Q: The target is the Fe-S metabolism associated domain-containing protein from Marispirochaeta.

Target sequence: MCVRISDLREDLNLLSSWEERFEYVIDLGKDLPAFPENRKTEEYRVRGCMSRVWVYPRWEETDNTRVFRLLVESDSAIVKGLAAVLVMRYDGVPEADLPEDSSDGLFSELGFAEHISPSRRNGLAALEGRIRSFIDG

Starting nanobody, numbered sequentially: EVQLVESGGGLVQPGGSLTLSCAASGFTVSSAPMAWYRQAPGKKRELVAGIGLDGYLYYMDSVKGRFTISRDNAKNSVYLQMNSLRAEDTAVYYCAALEFVGDRWIKYWGQGTLVTVSS

Backbone model:
Amino acid sequence: MCVRISDLREDLNLLSSWEERFEYVIDLGKDLPAFPENRKTEEYRVRGCMSRVWVYPRWEETDNTRVFRLLVESDSAIVKGLAAVLVMRYDGVPEADLPEDSSDGLFSELGFAEHISPSRRNGLAALEGRIRSFIDG
Amino acid sequence: EVQLVESGGGLVQPGGSLTLSCAASGFTVSSAPMAWYRQAPGKKRELVAGIGLDGYLYYMDSVKGRFTISRDNAKNSVYLQMNSLRAEDTAVYYCAALEFVGDRWIKYWGQGTLVTVSS
């Protein structure tokens, strides 16, 4: 199911409790494509995360450009759900259209900044940093 | 099985009022967050107002103080009272429910009712 960030913002505005909001985010993680077991290695492991997090970034070549593709996985359902928001930002996006700013503003706009633990916030920043490192070179 | 049927749309002059109704069947309106969306021609559908399970209320900025969402459990219905209407409020208005079913969030939509604000 393809959920746009504007749809996410609207749905979260309908959920009054943080338990419901985190449950919604966990549900987003359930829709992520399966992560290949053979890529759950140290090469794809994100450093600086308290949970185990893997990322598999790659370019998909087309006739005129390349499109960024992104798989993520975590042993934490909450971290995987939060990472799904990053996937919405980056996966399937042509190189010229990729975000240039961090996702910190987005998580704050969605109202998560006050409800994500500091360690989870640091882990998401490390994950996004790994994604940016791949994109930039 | 789940149905949301909107009514109450029509033509109204600027500054006027309308009440939209959404009759639900297949679930109880008190068991799910309920919302009104609108879509003007050529524009993206946008969330206008919402009412949560605990009575929590959401309004988009441009309608605060003018629109009121409410729920009537006895009639299994949700309403949108629209006051001080403006030309920019012209749109098809949709009722929606965000229900947690079988370990998943599912969104249901009505067919819409047209509101036209014109002098």
């Amino acid at each position: 199911m393809c959920v746009r960030i504007s749809d996410l913002r609207e749905d979260l505005n309908l959920l009054s409790s943080w338990e419901e909001r985190f449950e919604y985010v966990i549900d987003l993680g359930k829709d992520l494509p399966a992560f290949p077991e053979n890529r759950k290695t140290e090469e794809y492991r994100v450093r600086g995360c308290m949970s185990r997090v893997w990322v598999y970034p790659r370019w998909e070549e087309t006739d005129n450009t390349r499109v960024f593709r992104l798989l993520v996985e975590s042993d934490s359902a909450i971290v995987k759900g939060l990472a799904a928001v990053l996937v919405m930002r980056y996966d399937g996006v042509p190189e010229a259209d990729l975000p240039e700013d961090s996702s910190d503003g987005l998580f704050s706009e969605l109202g998560f900044a006050e409800h994500i633990s500091p360690s989870r916030r640091n882990g998401l920043a490390a994950l996004e940093g790994r994604i940016r490192s791949f994109i930039d070179g | 099985e789940v149905q949301l049927v909107e009514s109450g749309g029509g033509l109204v002059q600027p500054g006027g009022s309308l009440t939209l109704s959404c009759a639900a069947s297949g679930f109880t309106v008190s068991s799910a967050p309920m919302a009104w969306y609108r879509q003007a021609p050529g524009k993206k559908r946008e969330l206008v107002a919402g009412i949560g399970l605990d009575g929590y209320l959401y309004y988009m900025d441009s309608v605060k103080g003018r629109f009121t969402i409410s729920r009537d459990n006895a009639k299994n219905s949700v309403y949108l009272q629209m006051n001080s209407l403006r030309a920019e409020d012209t749109a098809v208005y949709y009722c929606a429910a965000l229900e947690f079913v079988g370990d998943r969030w599912i969104k249901y939509w009505g067919q819409g009712t047209l509101v036209t604000v014109s002098s």

A: Every structure and binding verdict here comes from computation, not measurement.

Q: What happens with Trp105Tyr in the binder's CDR3?

A: Trp105 rests against target Leu15, Glu20, Tyr24 and Asp27. The substitution is a predicted gain, and this variant becomes the template. Tyr105 lies against Leu15, Glu23, Tyr24 and Asp27 and hydrogen-bonds to the Glu20 backbone. It probably helps by adding a polar anchor while preserving aromatic packing.

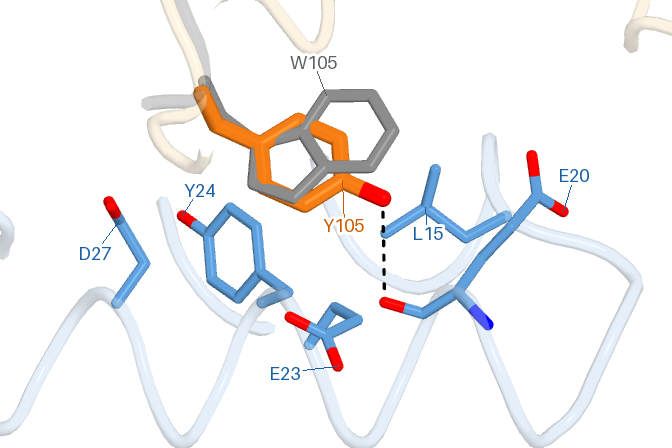
Trp105Tyr, with the old side chain gray, the new one orange, and target Leu15, Glu20, Glu23, Tyr24 and Asp27 blue. Here and below, any dashes link polar atoms that lie close in one sampled model; the discussion ignores those that don't recur across predictions.

Q: What about Gly52Met with Tyr58Lys, in CDR2?

A: Gly52 grazes target Leu14, and Tyr58 leans on target Asn13. The pair is predicted to weaken binding greatly. No reliable arrangement emerges, so crowding by methionine and loss of the ring are only possible causes.

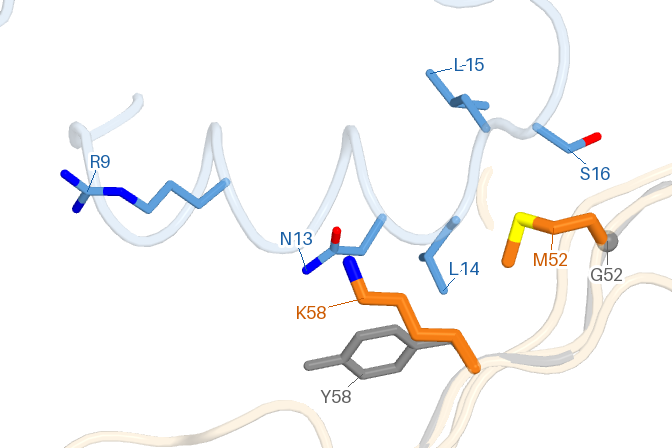
Gly52Met and Tyr58Lys overlaid on the template's pose, near target Asn13, Leu14 and Ser16.

Q: And Arg104Ser, in CDR3?

A: Arg104 forms salt bridges with target Asp27 and Asp31 and lies against Lys30, a like charge. Serine brings a large predicted loss. The binder's placement becomes uncertain, plausibly because a short, neutral side chain cannot bridge those acids.

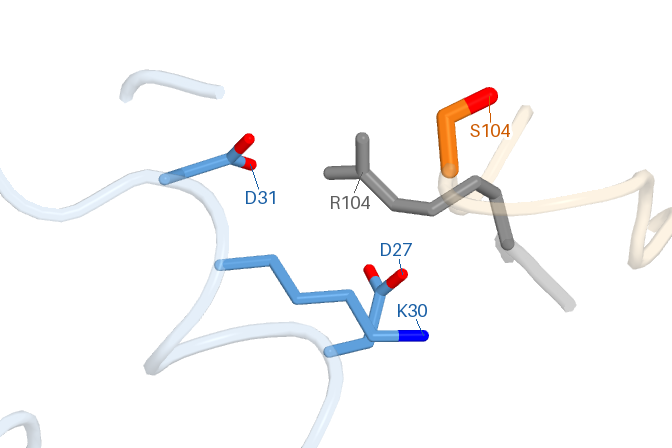
Arg104Ser superimposed on the template, by target Asp27, Lys30 and Asp31.

Q: How does Lys107Tyr fare?

A: Lys107, also in CDR3, makes a salt bridge with target Asp11. The variant is far inferior by the score and has no dependable pose. Losing the charge pair is the likely reason.

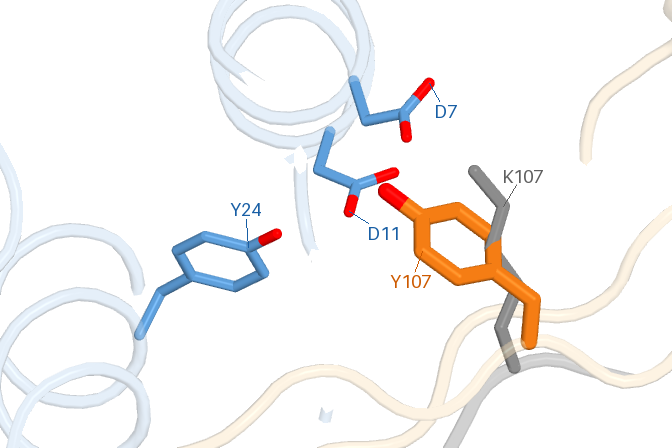
Lys107Tyr in the template's pose, with target Asp7, Asp11 and Tyr24.

Q: What if Leu98Asn accompanies Lys107Val?

A: Leu98 in CDR3 contacts target Asp11, Leu14 and Leu15, while Lys107 pairs with Asp11. Predicted binding weakens sharply, leaving the complex unresolved. Both a nonpolar contact and a charge are removed, and either could be responsible.

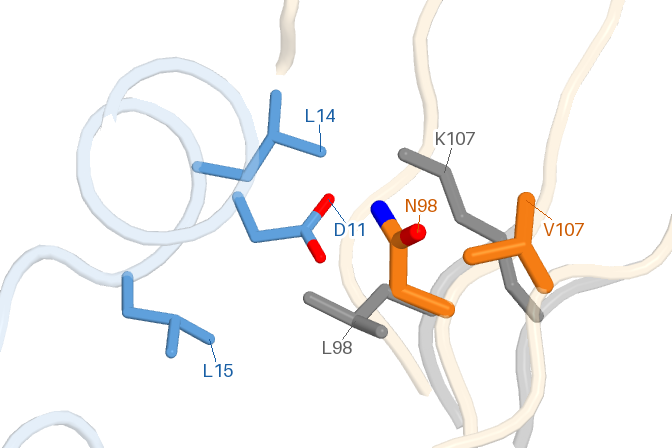
Leu98Asn and Lys107Val overlaid on the template, beside target Asp11, Leu14 and Leu15.

Q: What do Gly50Ala and Tyr105Asp do?

A: Gly50 in CDR2 just reaches target Leu14, and Tyr105 sits between target Leu15 and the helix bearing Glu20 and Asp27. The predicted loss is large, with no trustworthy pose. Aspartate may be repelled by that acidic helix, though alanine could contribute too.

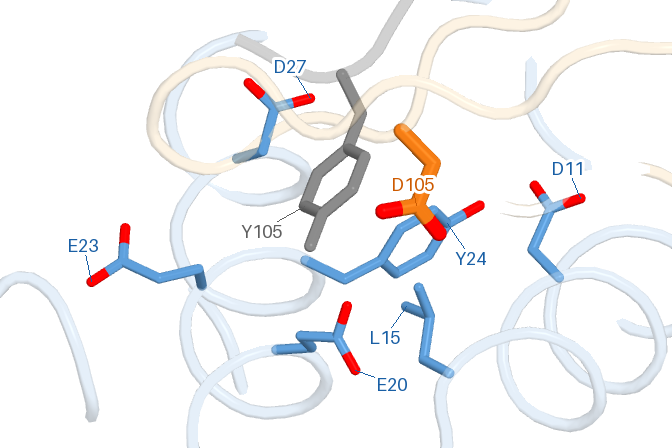
Tyr105Asp in the template's pose, among target Leu15, Glu20, Glu23, Tyr24 and Asp27.

Q: And Arg104Asn with Tyr105Phe?

A: Arg104 bridges target Asp27 and Asp31, and Tyr105 bonds to the target's Glu20 backbone. By the score, this variant is far inferior, and its contacts are uncertain. A ring remains, but the charge and hydroxyl vanish together, so their costs cannot be separated.

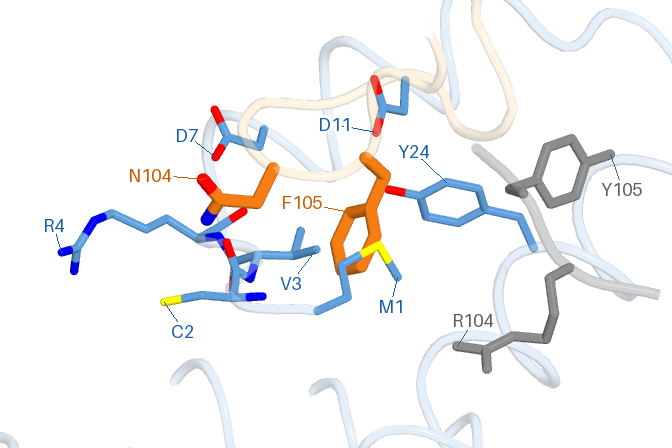
Arg104Asn and Tyr105Phe superimposed on the template, with target residues including Asp7, Asp11 and Tyr24.

Q: What comes of Ala35Leu with Leu53Val?

A: Ala35 in CDR1 touches target Leu14, and Leu53 in CDR2 brushes target Glu20. The result is a predicted loss. Both new residues keep those contacts, and binder Pro33 gains target Leu15. However, framework Leu47 loses its backbone hydrogen bond to target Glu10 and its contact with Leu14, while binder Tyr56 leaves target Ser16. The bulkier Leu35 may wedge the surfaces apart.

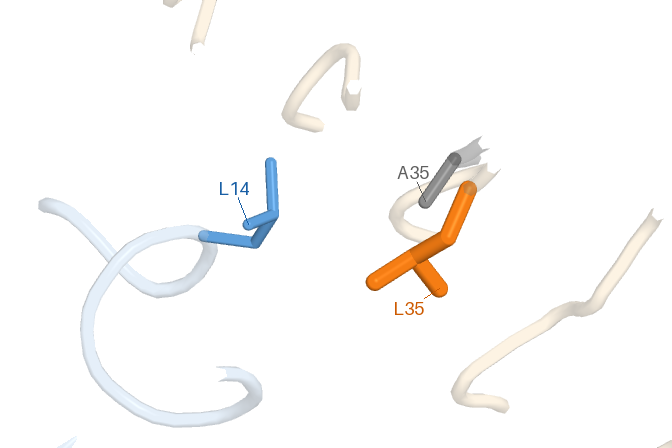
Ala35Leu beside target Leu14.

Q: How about Tyr105Ile with Lys107Ser?

A: Tyr105 nestles against target Leu15 and the acidic helix, and Lys107 pairs with target Asp11. Together these substitutions are predicted to weaken binding severely. No convincing pose remains, perhaps because both ring and salt bridge are gone.

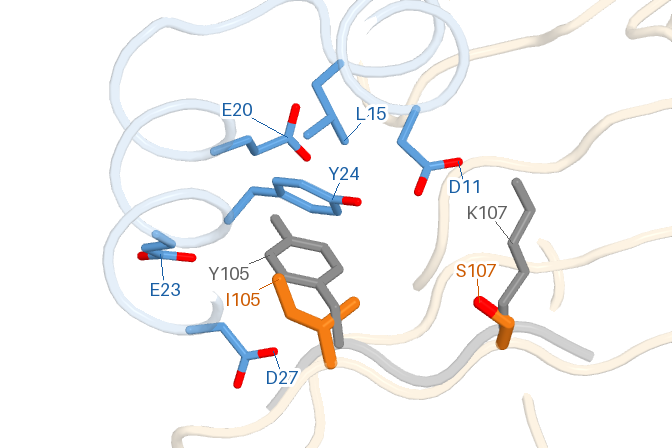
Tyr105Ile and Lys107Ser near target Asp11, Leu15, Glu20 and Tyr24.

Q: And Gly50Leu with Tyr105Ala?

A: Gly50 skims target Leu14, while Tyr105 covers target Leu15, Tyr24 and their neighbours. This is a large predicted loss, without a settled placement. Alanine may leave a gap, leucine may crowd Leu14, or both.

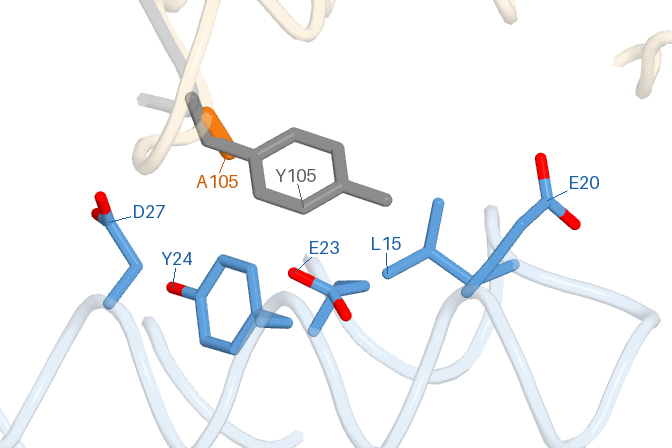
Tyr105Ala overlaid on the template, facing target Leu15, Glu20, Glu23, Tyr24 and Asp27.

Q: What follows from Asp54Arg with Asp103Tyr?

A: In the template, Asp54 in CDR2 lightly touches target Ser16, and Asp103 in CDR3 has a backbone hydrogen bond to target Lys30. The variant scores as far inferior, with no reliable contacts to explain why. Bulkier residues or altered charges might disturb either loop.

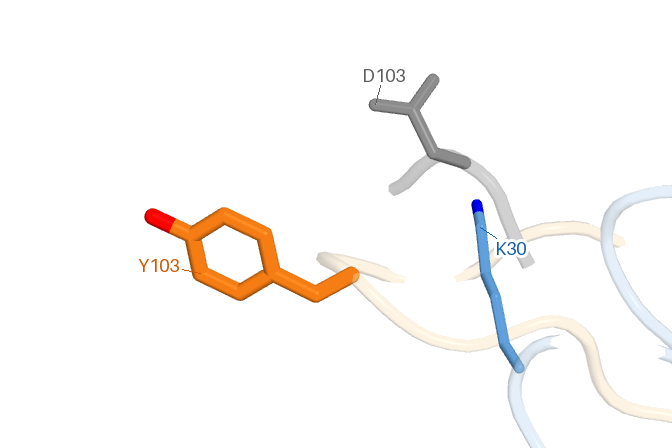
Asp103Tyr in the template's pose, next to target Lys30.

Q: What does Tyr58His do?

A: Tyr58 rests on target Asn13. Predicted binding is essentially unchanged, so the template keeps tyrosine. His58 also meets Asn13, suggesting that either ring can serve.

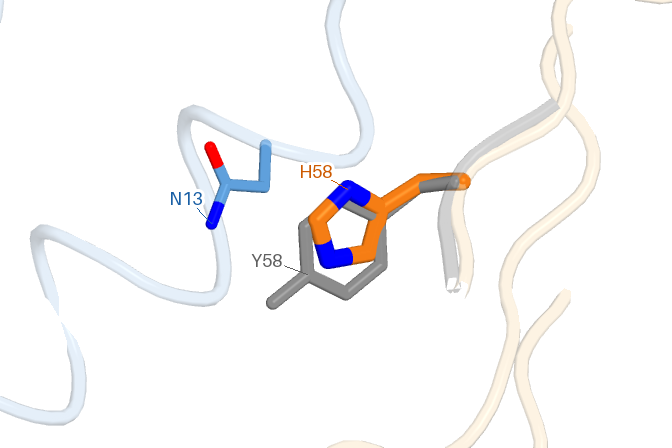
Tyr58His beside target Asn13.

Q: What about Pro33Ala with Leu53Lys?

A: Pro33 in CDR1 sits against target Leu14, and Leu53 grazes target Glu20. This variant is superior by the score and becomes the template. Ala33 retains the Leu14 contact, binder Leu98 loses it, and Lys53 only brushes Glu20. These contacts do not explain the gain, though loop relaxation or lysine's attraction to the acidic surface might.

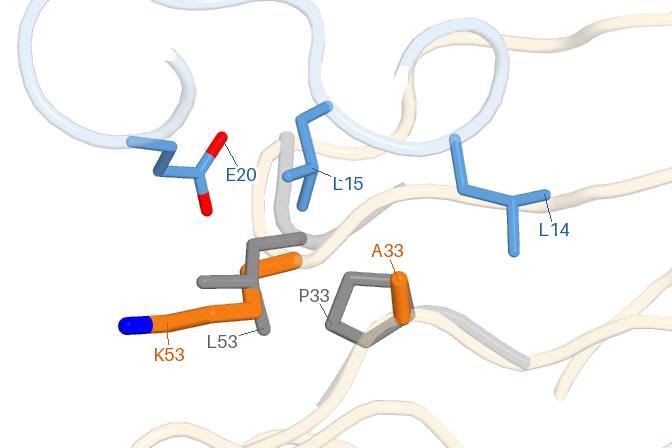
Pro33Ala and Leu53Lys with target Leu14, Leu15 and Glu20.

Q: And Gly52Ala with Tyr56Val?

A: In CDR2, Gly52 just reaches target Leu14, and Tyr56 lies on target Ser16. The pair is predicted to strengthen binding, and both join the template. Ala52 lightly touches Leu14 and Ser16, while Val56 maintains the Ser16 contact. Compact side chains may fit this target loop better, but neither substitution can be credited alone.

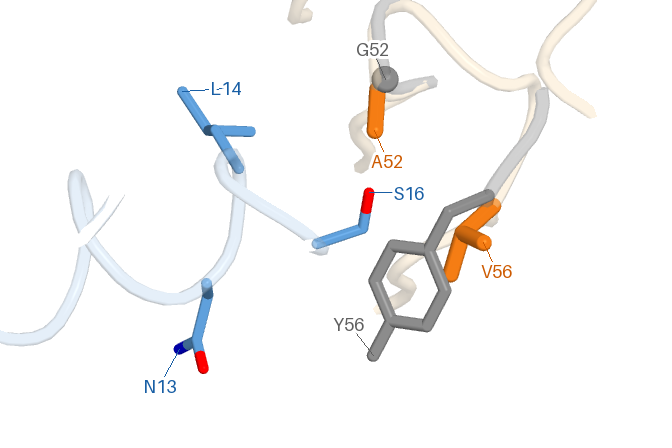
Gly52Ala and Tyr56Val by target Asn13, Leu14 and Ser16.

Q: How does Glu99Arg fare?

A: Glu99 in CDR3 has no lasting contact with the target. The score is about level, and the template stays as it is. Arg99 finds no steady partner either, which probably explains why reversing the charge matters little.

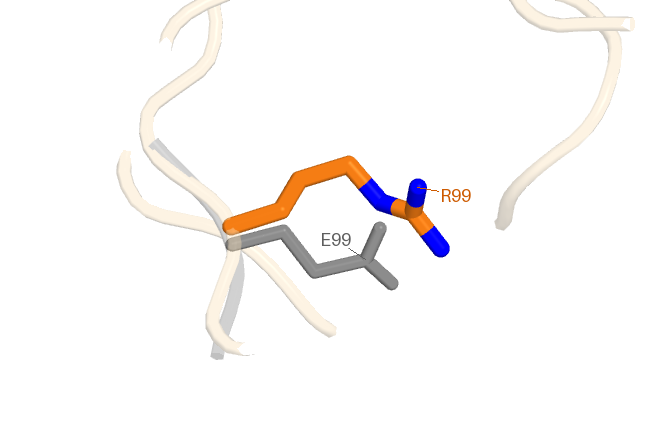
Glu99Arg, with no target residue near enough to draw.

Q: Which design is best overall?

A: The one carrying Pro33Ala, Gly52Ala, Leu53Lys, Tyr56Val and Trp105Tyr. It is a large predicted gain over the start, with a confidently modelled interface.

Its sequence: EVQLVESGGGLVQPGGSLTLSCAASGFTVSSAAMAWYRQAPGKKRELVAGIAKDGVLYYMDSVKGRFTISRDNAKNSVYLQMNSLRAEDTAVYYCAALEFVGDRYIKYWGQGTLVTVSS

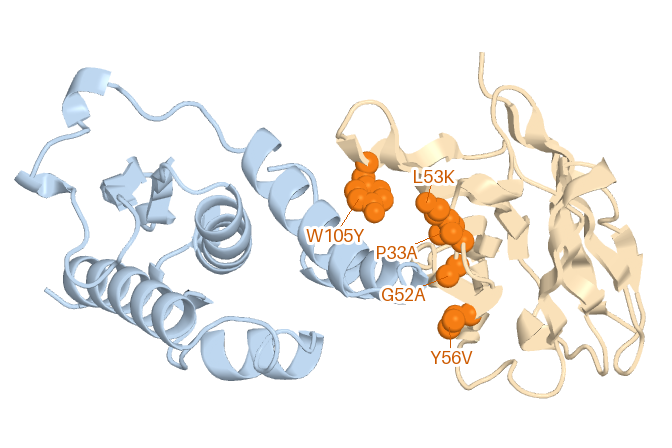
The final complex, with the target pale blue, the binder pale orange and the substituted side chains as orange spheres.

Q: What does this target want from a binder?

A: The predictions favor a CDR3 that meets the target's acids with positive charges: Arg104 for Asp27 and Asp31, and Lys107 for Asp11. At binder position 105 they favor tyrosine, which combines ring packing with a hydrogen bond to the target's Glu20 backbone. Binder Leu47 and Leu98 supply nonpolar contacts to target Leu14 and Leu15, respectively.

Around target Asn13 to Ser16, the favored binder has compact residues, namely alanines at 33, 35 and 52 and valine at 56. Its Asp54 hydrogen-bonds to Ser16, and either tyrosine or histidine suits position 58.

The predictions argue most directly against removing the charge at 104 or 107. Dropping the ring at 105, making 98 polar, or placing large side chains at 35, 50 or 52 also looks unfavorable, though that evidence comes only from paired substitutions.